# Fitting a minibinder to a DUF1376 protein

A methionine on one of the target's helices stood out at this site, with side chains from both the strands and the helix of the starting binder gathered around it. The target was a DUF1376 domain-containing protein from Alphaproteobacteria, possibly a single domain of it, and the binder was an 88-residue miniprotein. Nothing was measured in a laboratory: every structure and every outcome was computed.

Target sequence: MSSKVPCLHFFPSDHIADTLHLSMEAQGCYILILFHTWNNNCRPYKDDDKIVPKLLRITPKKWRKIKEEITPLFDLSEGTFKQKRLEKAWREALQRSEKAREAAKIRHEKRRMYAGRRLADALPKHY

Starting binder: MSVLELRKGDFSMSLRLVSRSRSGDYEYYDMIFRHEGREYRVRLVFRVDEESPREFYINGERKVELTVLEGFIFLAATILASEVRRRS

Backbone model:
């Protein structure tokens, strides 16, 4: 069984000022929440003290401490760990994917007129 | 000259750029991360025209699913490499 992680377009300059004051564990938890959200089609996870520590593979006690540090980095008004910057990156990634798909479709149709072949694009999956 | 250090009480970590290389359209940033007496070899791989890293390695193993510590290492390494890239 293979496991794939979708490419997160993580722009370090957008996050440096937000994270430098955090403890090491809080920085790690922060980035993991972003990755999990991205891998969940950018659907933010519930603010749920049973689910989130399991997602992060930490104890609930440790999560309560870390949560205090990272809560200001999210919009919790709807009861989920929502982040405007991540949502913007997701929309831009979808727009790029749609543009690439349309361009490949046009090239494929032109190649079929000239007996050409389409090659599937590989999606970047790495950090 | 590129180092990221943090010391606070008993906590300490350091991250040092060891080498920077390029092969074709990819750049490689090799770093040493030290924490609690342990040493980790870290590599980030970027496409030359992209700001976000494509691949992340610890001790020669490509990492795709991260522990909390590995998430921190990834963030620290990305910050250091990005600063080096901006200054070049």
């Amino acid at each position: 069984m293979s496991s794939k992680v979708p490419c997160l377009h993580f722009f370090p300059s957008d996050h440096i000022a937000d994270t430098l004051h955090l403890s090491m564990e809080a920085q790690g938890c922060y980035i993991l929440i972003l990755f999990h959200t991205w891998n969940n089609n950018c659907r933010p996870y519930k603010d749920d003290d049973k689910i989130v520590p399991k997602l992060l593979r930490i104890t609930p006690k440790k999560w309560r401490k870390i949560k205090e540090e990272i809560t200001p980095l999210f919009d919790l008004s709807e009861g989920t760990f929502k982040q405007k910057r991540l949502e913007k990156a997701w929309r831009e990634a979808l727009q790029r994917s749609e543009k690439a798909r349309e361009a490949a479709k046009i090239r494929h149709e032109k190649r079929r007129m000239y007996a050409g072949r389409r090659l599937a694009d590989a999606l970047p999956k790495h950090y | 000259m590129s180092v990221l250090e943090l010391r606070k009480g008993d906590f300490s970590m350091s991250l040092r750029l060891v080498s920077r290389s390029r092969s074709g359209d990819y750049e490689y940033y090799d770093m040493i991360f030290r924490h609690e007496g342990r040493e980790y070899r870290v590599r980030l791989v970027f496409r030359v025209d992209e700001e976000s890293p494509r691949e992340f390695y610890i001790n020669g193993e490509r990492k795709v699913e991260l522990t909390v510590l590995e998430g921190f290492i990834f963030l620290a390494a990305t910050i250091l490499a990005s600063e080096v890239r901006r200054r070049s």

That methionine, the target's Met24, met the binder's Phe11, His35, Leu69 and Phe72. The binder's helix also lay against the target's Phe10, Pro12, Ile16, Gly28 and Phe35. Each trial made substitutions in the incumbent, meaning the best design so far, and was compared with it.

## Trial 1: Glu65→Asp + Phe72→Tyr

The binder's Glu65, in a loop, formed a salt bridge with the target's Arg57, while Phe72 on the helix rested against the target's Met24 and Gln27. With both substituted, predicted affinity increased, and the variant became the incumbent.

The shorter Asp65 only grazed the target's His36 and Arg57, and Tyr72 kept the old ring's partners. The binder's Phe74 now reached the target's Phe10, and Leu75 its Ile31. Better helix packing may have outweighed the lost salt bridge, though neither substitution could be credited alone.

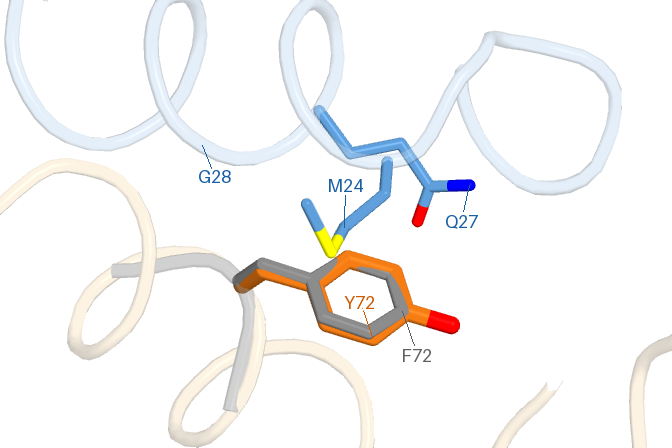
Phe72→Tyr beside the target's Met24, Gln27 and Gly28, with the old side chain gray, the new one orange and target residues blue. Here and below, any dashes link polar atoms that lie close in one sampled model; the text goes by what most predictions agree on, which may be fewer bonds.

## Trial 2: Arg54→Ser

Arg54, on the binder's fifth strand, had no lasting contact with the target. Its replacement by serine was predicted to lower affinity, and the incumbent stayed.

The variant could not be placed on the target with confidence. The contacts did not explain why, although the arginine may have supported the binder's own fold.

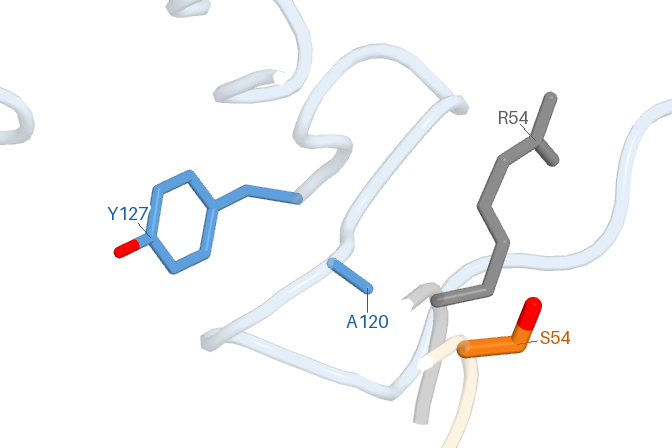
Arg54→Ser with the target's Ala120 and Tyr127.

## Trial 3: Phe56→Lys

Phe56, on the same strand, also lacked a steady partner on the target. The prediction placed Phe56→Lys far below the incumbent.

No reliable binding arrangement emerged. Aromatic residues on a strand often help form a protein's core, so a charged lysine may have disturbed the structure supporting the interface.

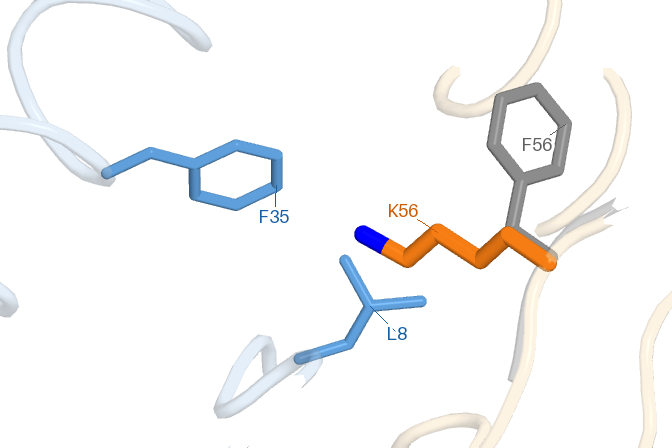
Phe56→Lys, laid onto the earlier design's pose, near the target's Leu8 and Phe35.

## Trial 4: Phe74→Gly

Phe74 projected from the binder's helix onto the target's Phe10 and Phe35. With glycine in its place, predicted binding went down sharply.

The position of the binder became uncertain. Glycine removed the whole ring from an aromatic cluster and also tends to loosen helices, so both packing and shape probably suffered.

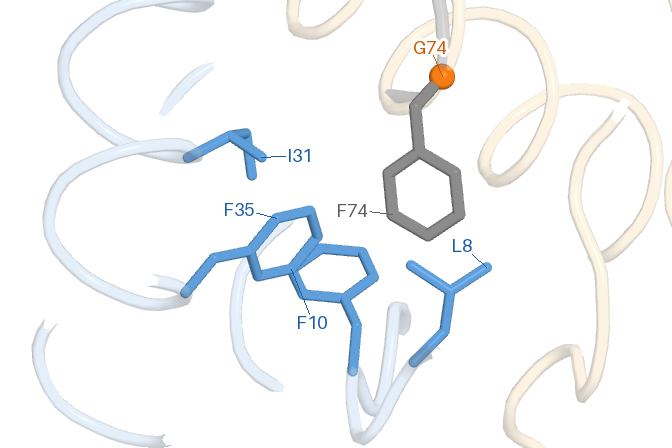
Phe74→Gly, laid onto the earlier design's pose, among the target's Leu8, Phe10, Ile31 and Phe35.

## Trial 5: Glu51→Tyr + Ile79→Val

The binder's loop residue Glu51 lay against the target's Phe11, and its helical Ile79 against the target's Ile16. When both were replaced, modelled recognition of the target deteriorated greatly.

No trustworthy complex was obtained. Valine might have fallen short of Ile16, or tyrosine might have crowded the loop, and the trial could not separate the two.

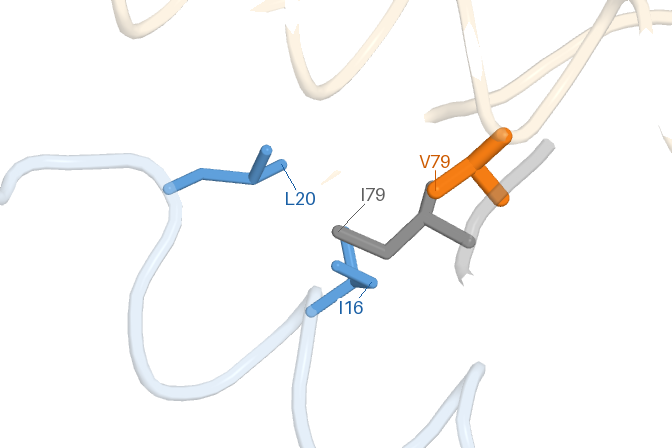
Ile79→Val with the target's Ile16 and Leu20.

## Trial 6: Arg54→Asn + Phe74→Arg

This pair changed the binder's Arg54, which had no steady target contact, and Phe74, which met the target's Phe10 and Phe35. Together they were predicted to disfavor complex formation strongly.

The variant found no dependable pose. Arginine would put a charge into a nonpolar patch, but each position had already fared poorly when changed alone, so either could have contributed.

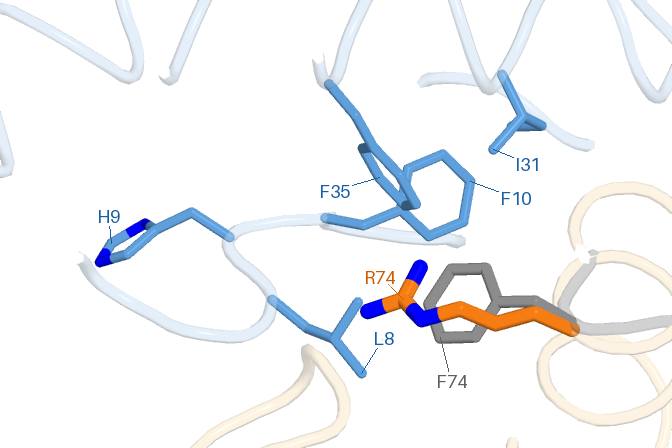
Phe74→Arg, laid onto the earlier design's pose, with the target's Leu8, His9, Phe10, Ile31 and Phe35.

## Trial 7: Ile79→Lys

On the binder's helix, Ile79 made a hydrophobic contact with the target's Ile16. With lysine there, predicted affinity decreased steeply relative to the incumbent.

Docking was again uncertain. This substitution stood alone, which suggested that the surface around Ile16 needed a nonpolar partner and offered little to compensate a charged amine.

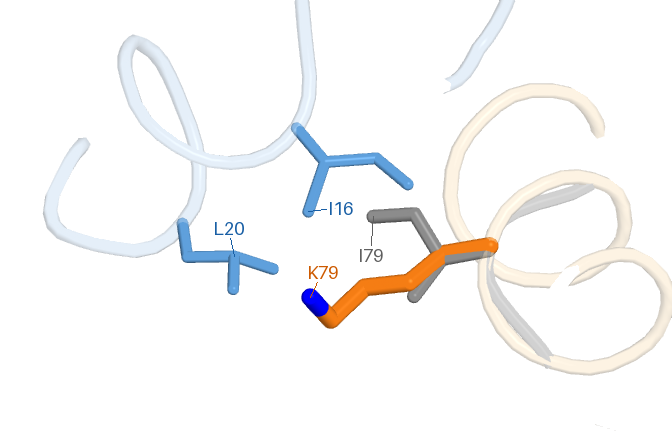
Ile79→Lys, laid onto the earlier design's pose, beside the target's Ile16 and Leu20.

## Trial 8: Leu75→Tyr + Ile79→Phe

The binder's Leu75 touched the target's Phe10, Gln27 and Ile31, and Ile79, one helical turn along, touched Ile16. The pair was predicted to enhance affinity and became part of the incumbent.

Tyr75 kept the leucine's partners, extended to the target's Ile16 and Thr19, and hydrogen-bonded to Thr19 and the Ile16 backbone. Phe79 stayed on Ile16. Tyrosine seemed to suit a hydrophobic pocket with polar groups at its far end, although its share of the gain was not isolated.

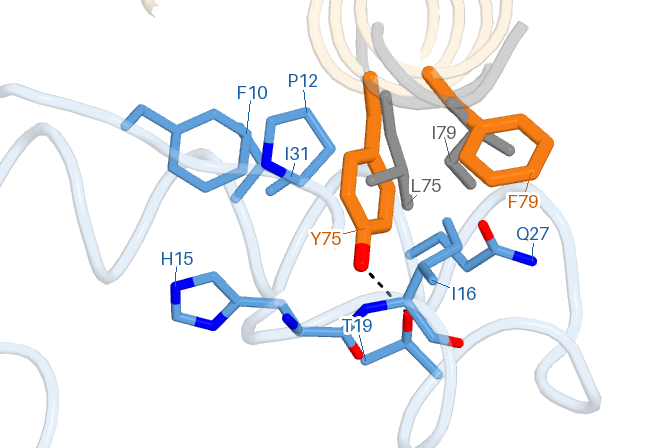
Leu75→Tyr + Ile79→Phe with the target's Phe10, Pro12, His15, Ile16, Thr19, Gln27 and Ile31.

## Trial 9: Val68→Thr + Tyr75→Glu

The binder's Val68 sat against the target's Glu25, Gly28 and Cys29, while Tyr75 filled the pocket beside Ile16 and Thr19. The calculation put this variant far below the incumbent.

It yielded no convincing pose. Both substitutions added polarity to packed positions, and glutamate also gave up the ring, so burying these groups was probably costly.

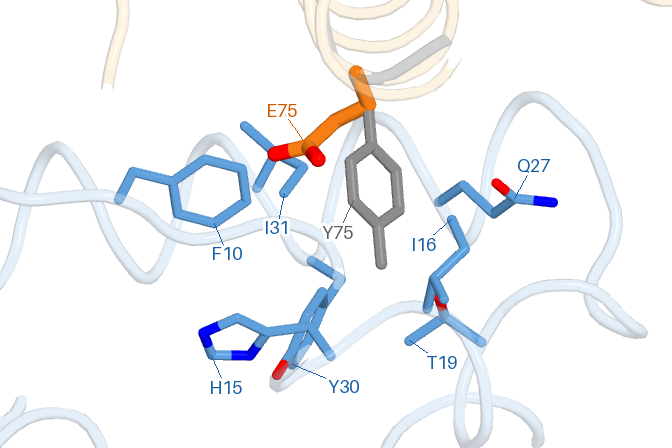
Tyr75→Glu, laid onto the earlier design's pose, with the target's Phe10, His15, Ile16, Thr19, Gln27, Tyr30 and Ile31.

## Trial 10: Lys8→Arg

Lys8, on the binder's first strand, hydrogen-bonded to the backbone of the target's His21. With arginine, predicted binding went up, and the substitution was carried forward.

Arg8 bonded to the target's Leu20 backbone and lay against His21. Its flat guanidinium group can both donate hydrogen bonds and stack, which plausibly suited this loop. Contacts elsewhere were traded: the binder's Thr78 gained the target's Ile16, for example, while Tyr75 lost its bond to that residue's backbone.

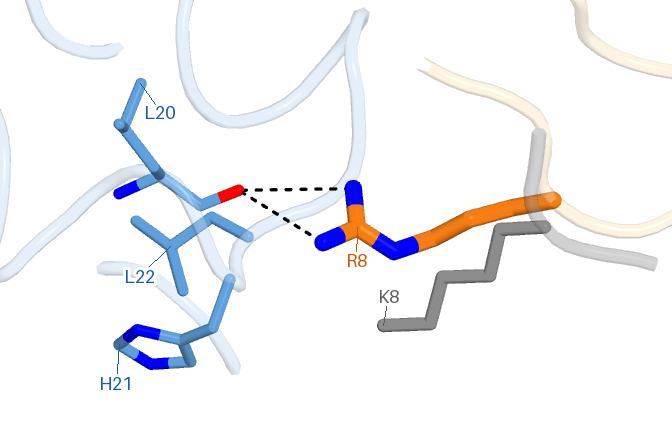
Lys8→Arg beside the target's Leu20, His21 and Leu22.

## Trial 11: Gly71→Ala + Ala76→Val

Within the binder's helix, Gly71 only brushed the target's Gly28, Ile31 and Leu32, and Ala76 had no regular partner. With both enlarged, modelled recognition improved, giving a new incumbent.

Ala71 packed against those same target residues, while Val76 stayed out of contact. The pose shifted, and Tyr75 gained the target's Phe10, Pro12 and a bond to the His15 backbone, though it stopped packing on Thr19. Alanine may have filled a small gap and steadied the helix, but an indirect contribution from valine remained possible.

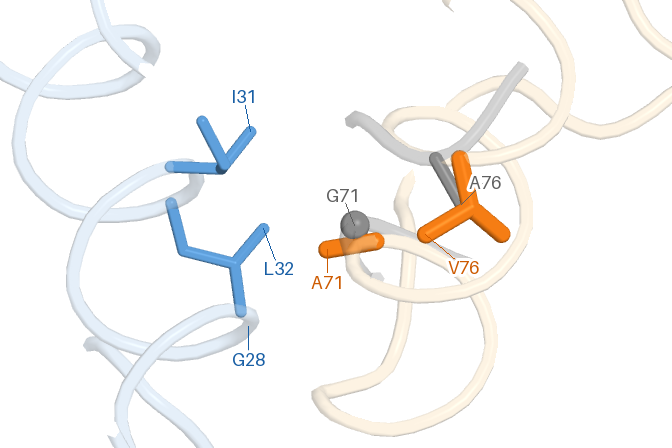
Gly71→Ala + Ala76→Val with the target's Gly28, Ile31 and Leu32.

## Trial 12: Tyr26→Ala + Tyr72→Pro

Tyr26, on the binder's third strand, had no steady target contact, whereas Tyr72 lay on the target's Met24 and Gln27. The combination was predicted to disfavor complex formation.

Pro72 kept those partners and added the target's Gly28 and Ile31. However, the binder shifted, and Arg8 and Ser52 lost hydrogen bonds to the target's backbone. Proline may have distorted the helix, or removing Tyr26 may have weakened the fold.

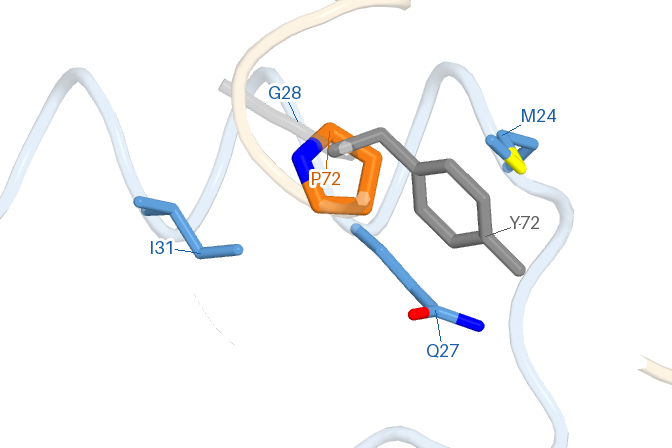
Tyr72→Pro with the target's Met24, Gln27, Gly28 and Ile31.

## Trial 13: Arg8→Val + Ser52→Thr

The binder's Arg8 bonded to the backbone of the target's Leu20 and Leu22 and leaned on His21. Ser52, in a binder loop, bonded to the target's Phe10 backbone. With both substituted, predicted affinity fell far below the incumbent's.

The binder adopted a different pose, with Val8 on the target's Gly28, Cys29 and Leu32 and Thr52 just grazing Ser13. The lost hydrogen bonds had probably helped fix its orientation.

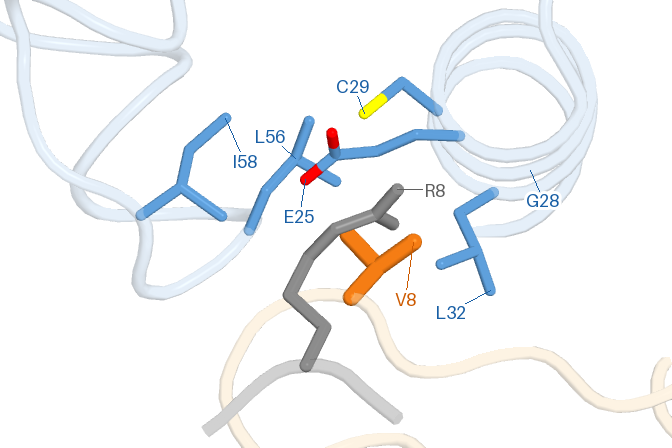
Arg8→Val, with the old binder laid onto the new pose, near the target's Glu25, Gly28, Cys29, Leu32, Leu56 and Ile58.

## Trial 14: Glu55→Asp + Tyr57→Phe

On the binder's fifth strand, Glu55 skimmed the target's His126 and Tyr57 had no consistent contact. The pair was predicted to roughly preserve affinity, and the incumbent was retained.

Asp55 just reached the target's Leu119, and Phe57 remained unengaged. Conservative changes at the rim probably left the important packing alone.

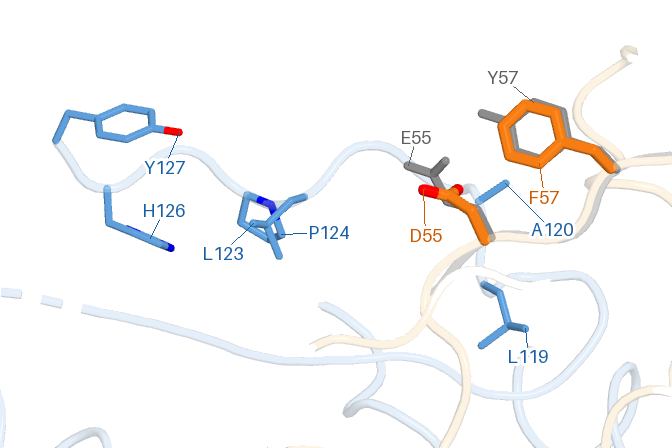
Glu55→Asp + Tyr57→Phe with the target's Leu119, Ala120, Leu123, Pro124, His126 and Tyr127.

## Trial 15: Glu55→Gln + Ala71→Ile

The binder's Glu55 lightly touched the target's His126, while Ala71 fitted against its Gly28, Ile31 and Leu32. The prediction ranked the variant far below the incumbent.

Gln55 made no steady contact. Ile71 additionally reached the target's Phe35, but the pose moved and the binder's Asp65 and Leu66 lost backbone hydrogen bonds to the target's Arg57. Isoleucine was probably too bulky for the gap, though the loss of charge at position 55 could also have mattered.

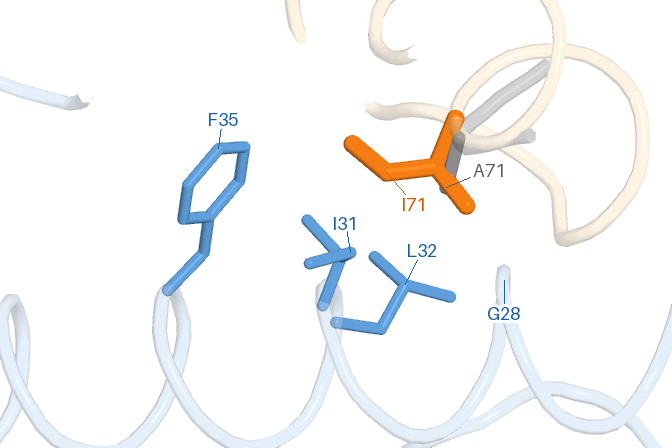
Ala71→Ile with the target's Gly28, Ile31, Leu32 and Phe35.

## Trial 16: Tyr26→Lys + Tyr72→Trp

The binder's Tyr26 was out of steady contact, and Tyr72 covered the target's Met24 and Gln27. With lysine and tryptophan in their places, predicted binding went down greatly.

Trp72 kept both partners and even hydrogen-bonded to Gln27, while Lys26 gained none. These contacts did not account for the loss, which might have reflected an oversized ring or a structural role for Tyr26.

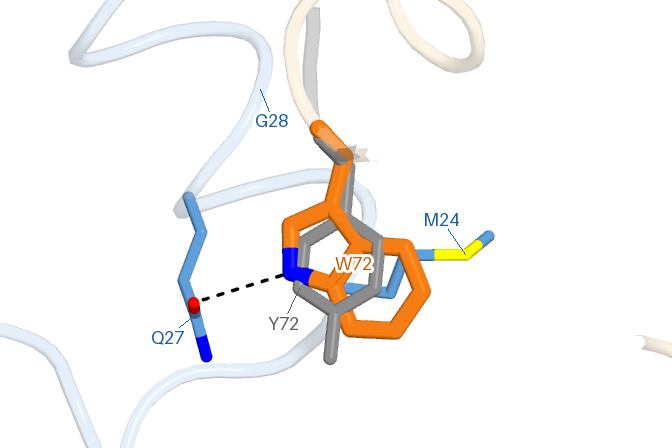
Tyr72→Trp beside the target's Met24, Gln27 and Gly28.

## Trial 17: Tyr26→Ala + Phe79→Thr

The binder's Phe79 spanned the target's Pro12 and Ile16, while Tyr26 had no regular partner. When both were made smaller, modelled recognition deteriorated.

Thr79 held on to Pro12 but lost Ile16, and the pose shifted. Reduced hydrophobic cover was a plausible cause, although the effect of Ala26, which made no steady contact, could not be separated from it.

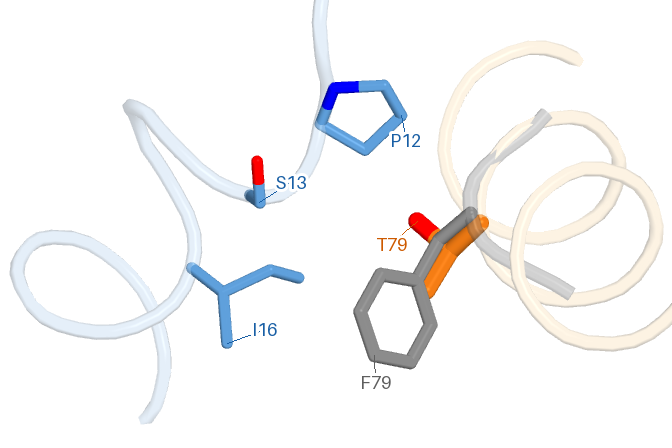
Phe79→Thr with the target's Pro12, Ser13 and Ile16.

## Trial 18: Glu55→Met + Phe79→Asn

Glu55 of the binder lay at the edge of the target's His126, and Phe79 on its Pro12 and Ile16. The two substitutions were predicted to disfavor complex formation heavily.

Asn79 still touched both residues, Met55 had no stable partner, and the binder's Arg8 stopped packing on the target's His21. A polar amide probably made a poor substitute for a ring on this nonpolar surface, though position 55 had again lost its charge too.

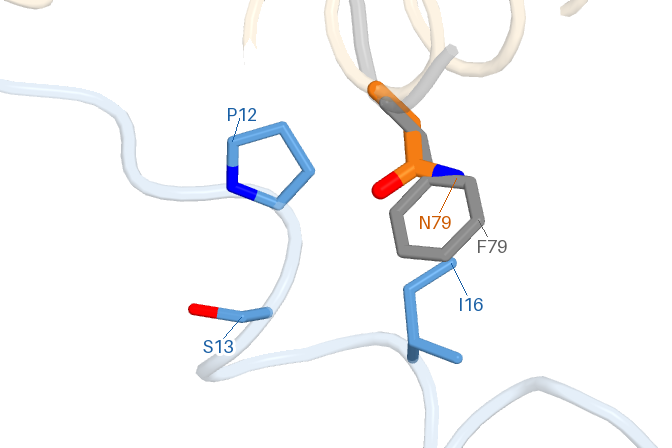
Phe79→Asn with the target's Pro12, Ser13 and Ile16.

## Trial 19: Arg62→Leu + Tyr72→Val

Arg62, in a binder loop, grazed the target's His126, and Tyr72 rested on its Met24 and Gln27. Predicted affinity decreased greatly relative to the incumbent.

Leu62 made no steady contact, and Val72 kept only Met24. As the pose shifted, the binder's Leu69 lost Met24, Arg8 lost His21, and Tyr75 lost its bond to the His15 backbone. Valine may have been too small to seat the helix, although it was not tested alone.

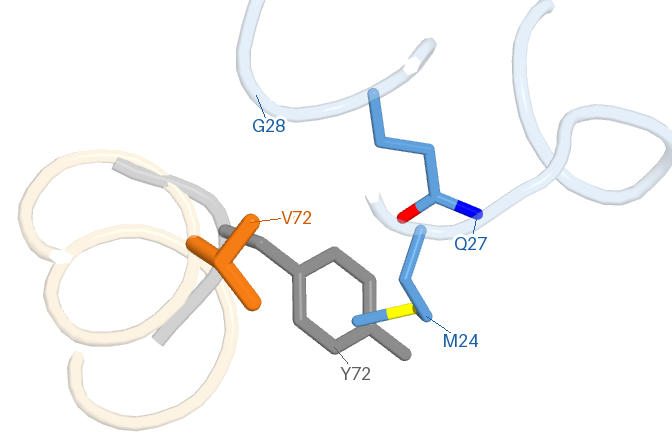
Tyr72→Val beside the target's Met24, Gln27 and Gly28.

## The final design

The best design overall came from trial 11. It carried Lys8→Arg + Glu65→Asp + Gly71→Ala + Phe72→Tyr + Leu75→Tyr + Ala76→Val + Ile79→Phe. It ranked far above the start and its interface was modelled with confidence, although whether it really binds remained unknown.

Final binder: MSVLELRRGDFSMSLRLVSRSRSGDYEYYDMIFRHEGREYRVRLVFRVDEESPREFYINGERKVDLTVLEAYIFYVATFLASEVRRRS

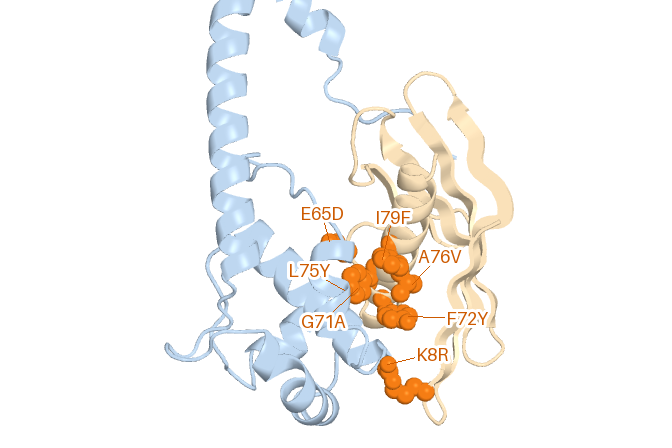
The whole final complex, with the target pale blue, the binder pale orange and side chains that differ from the start as orange spheres.

## What the target wants from a binder

The predictions favored a largely nonpolar helix face with carefully sized side chains. The binder's Phe74 met the target's Phe10 and Phe35, and Phe79 covered its Pro12 and Ile16. Between them, Tyr75 combined ring packing with hydrogen bonds to the target's Thr19 and the backbone of His15 and Ile16. Opposite the target's Gly28, the preferred design had compact residues, Val68 and Ala71, while Tyr72 joined the binder's Phe11, His35 and Leu69 around the target's Met24.

At the edges, the predictions favored hydrogen bonds: arginine at binder position 8 for the backbone of the target's Leu20 and Leu22, Ser52 for its Phe10 backbone, and the backbone of Asp65 and Leu66 for its Arg57.

They argued against glycine at binder position 74 and charge at 79. Evidence from paired substitutions also weighed against charge at 74 or 75, small polar residues at 79, bulk at 71, and proline, valine or tryptophan at 72. Finally, they favored leaving the binder's Arg54 and Phe56, and perhaps Tyr26, in place, even though none had a steady contact with the target.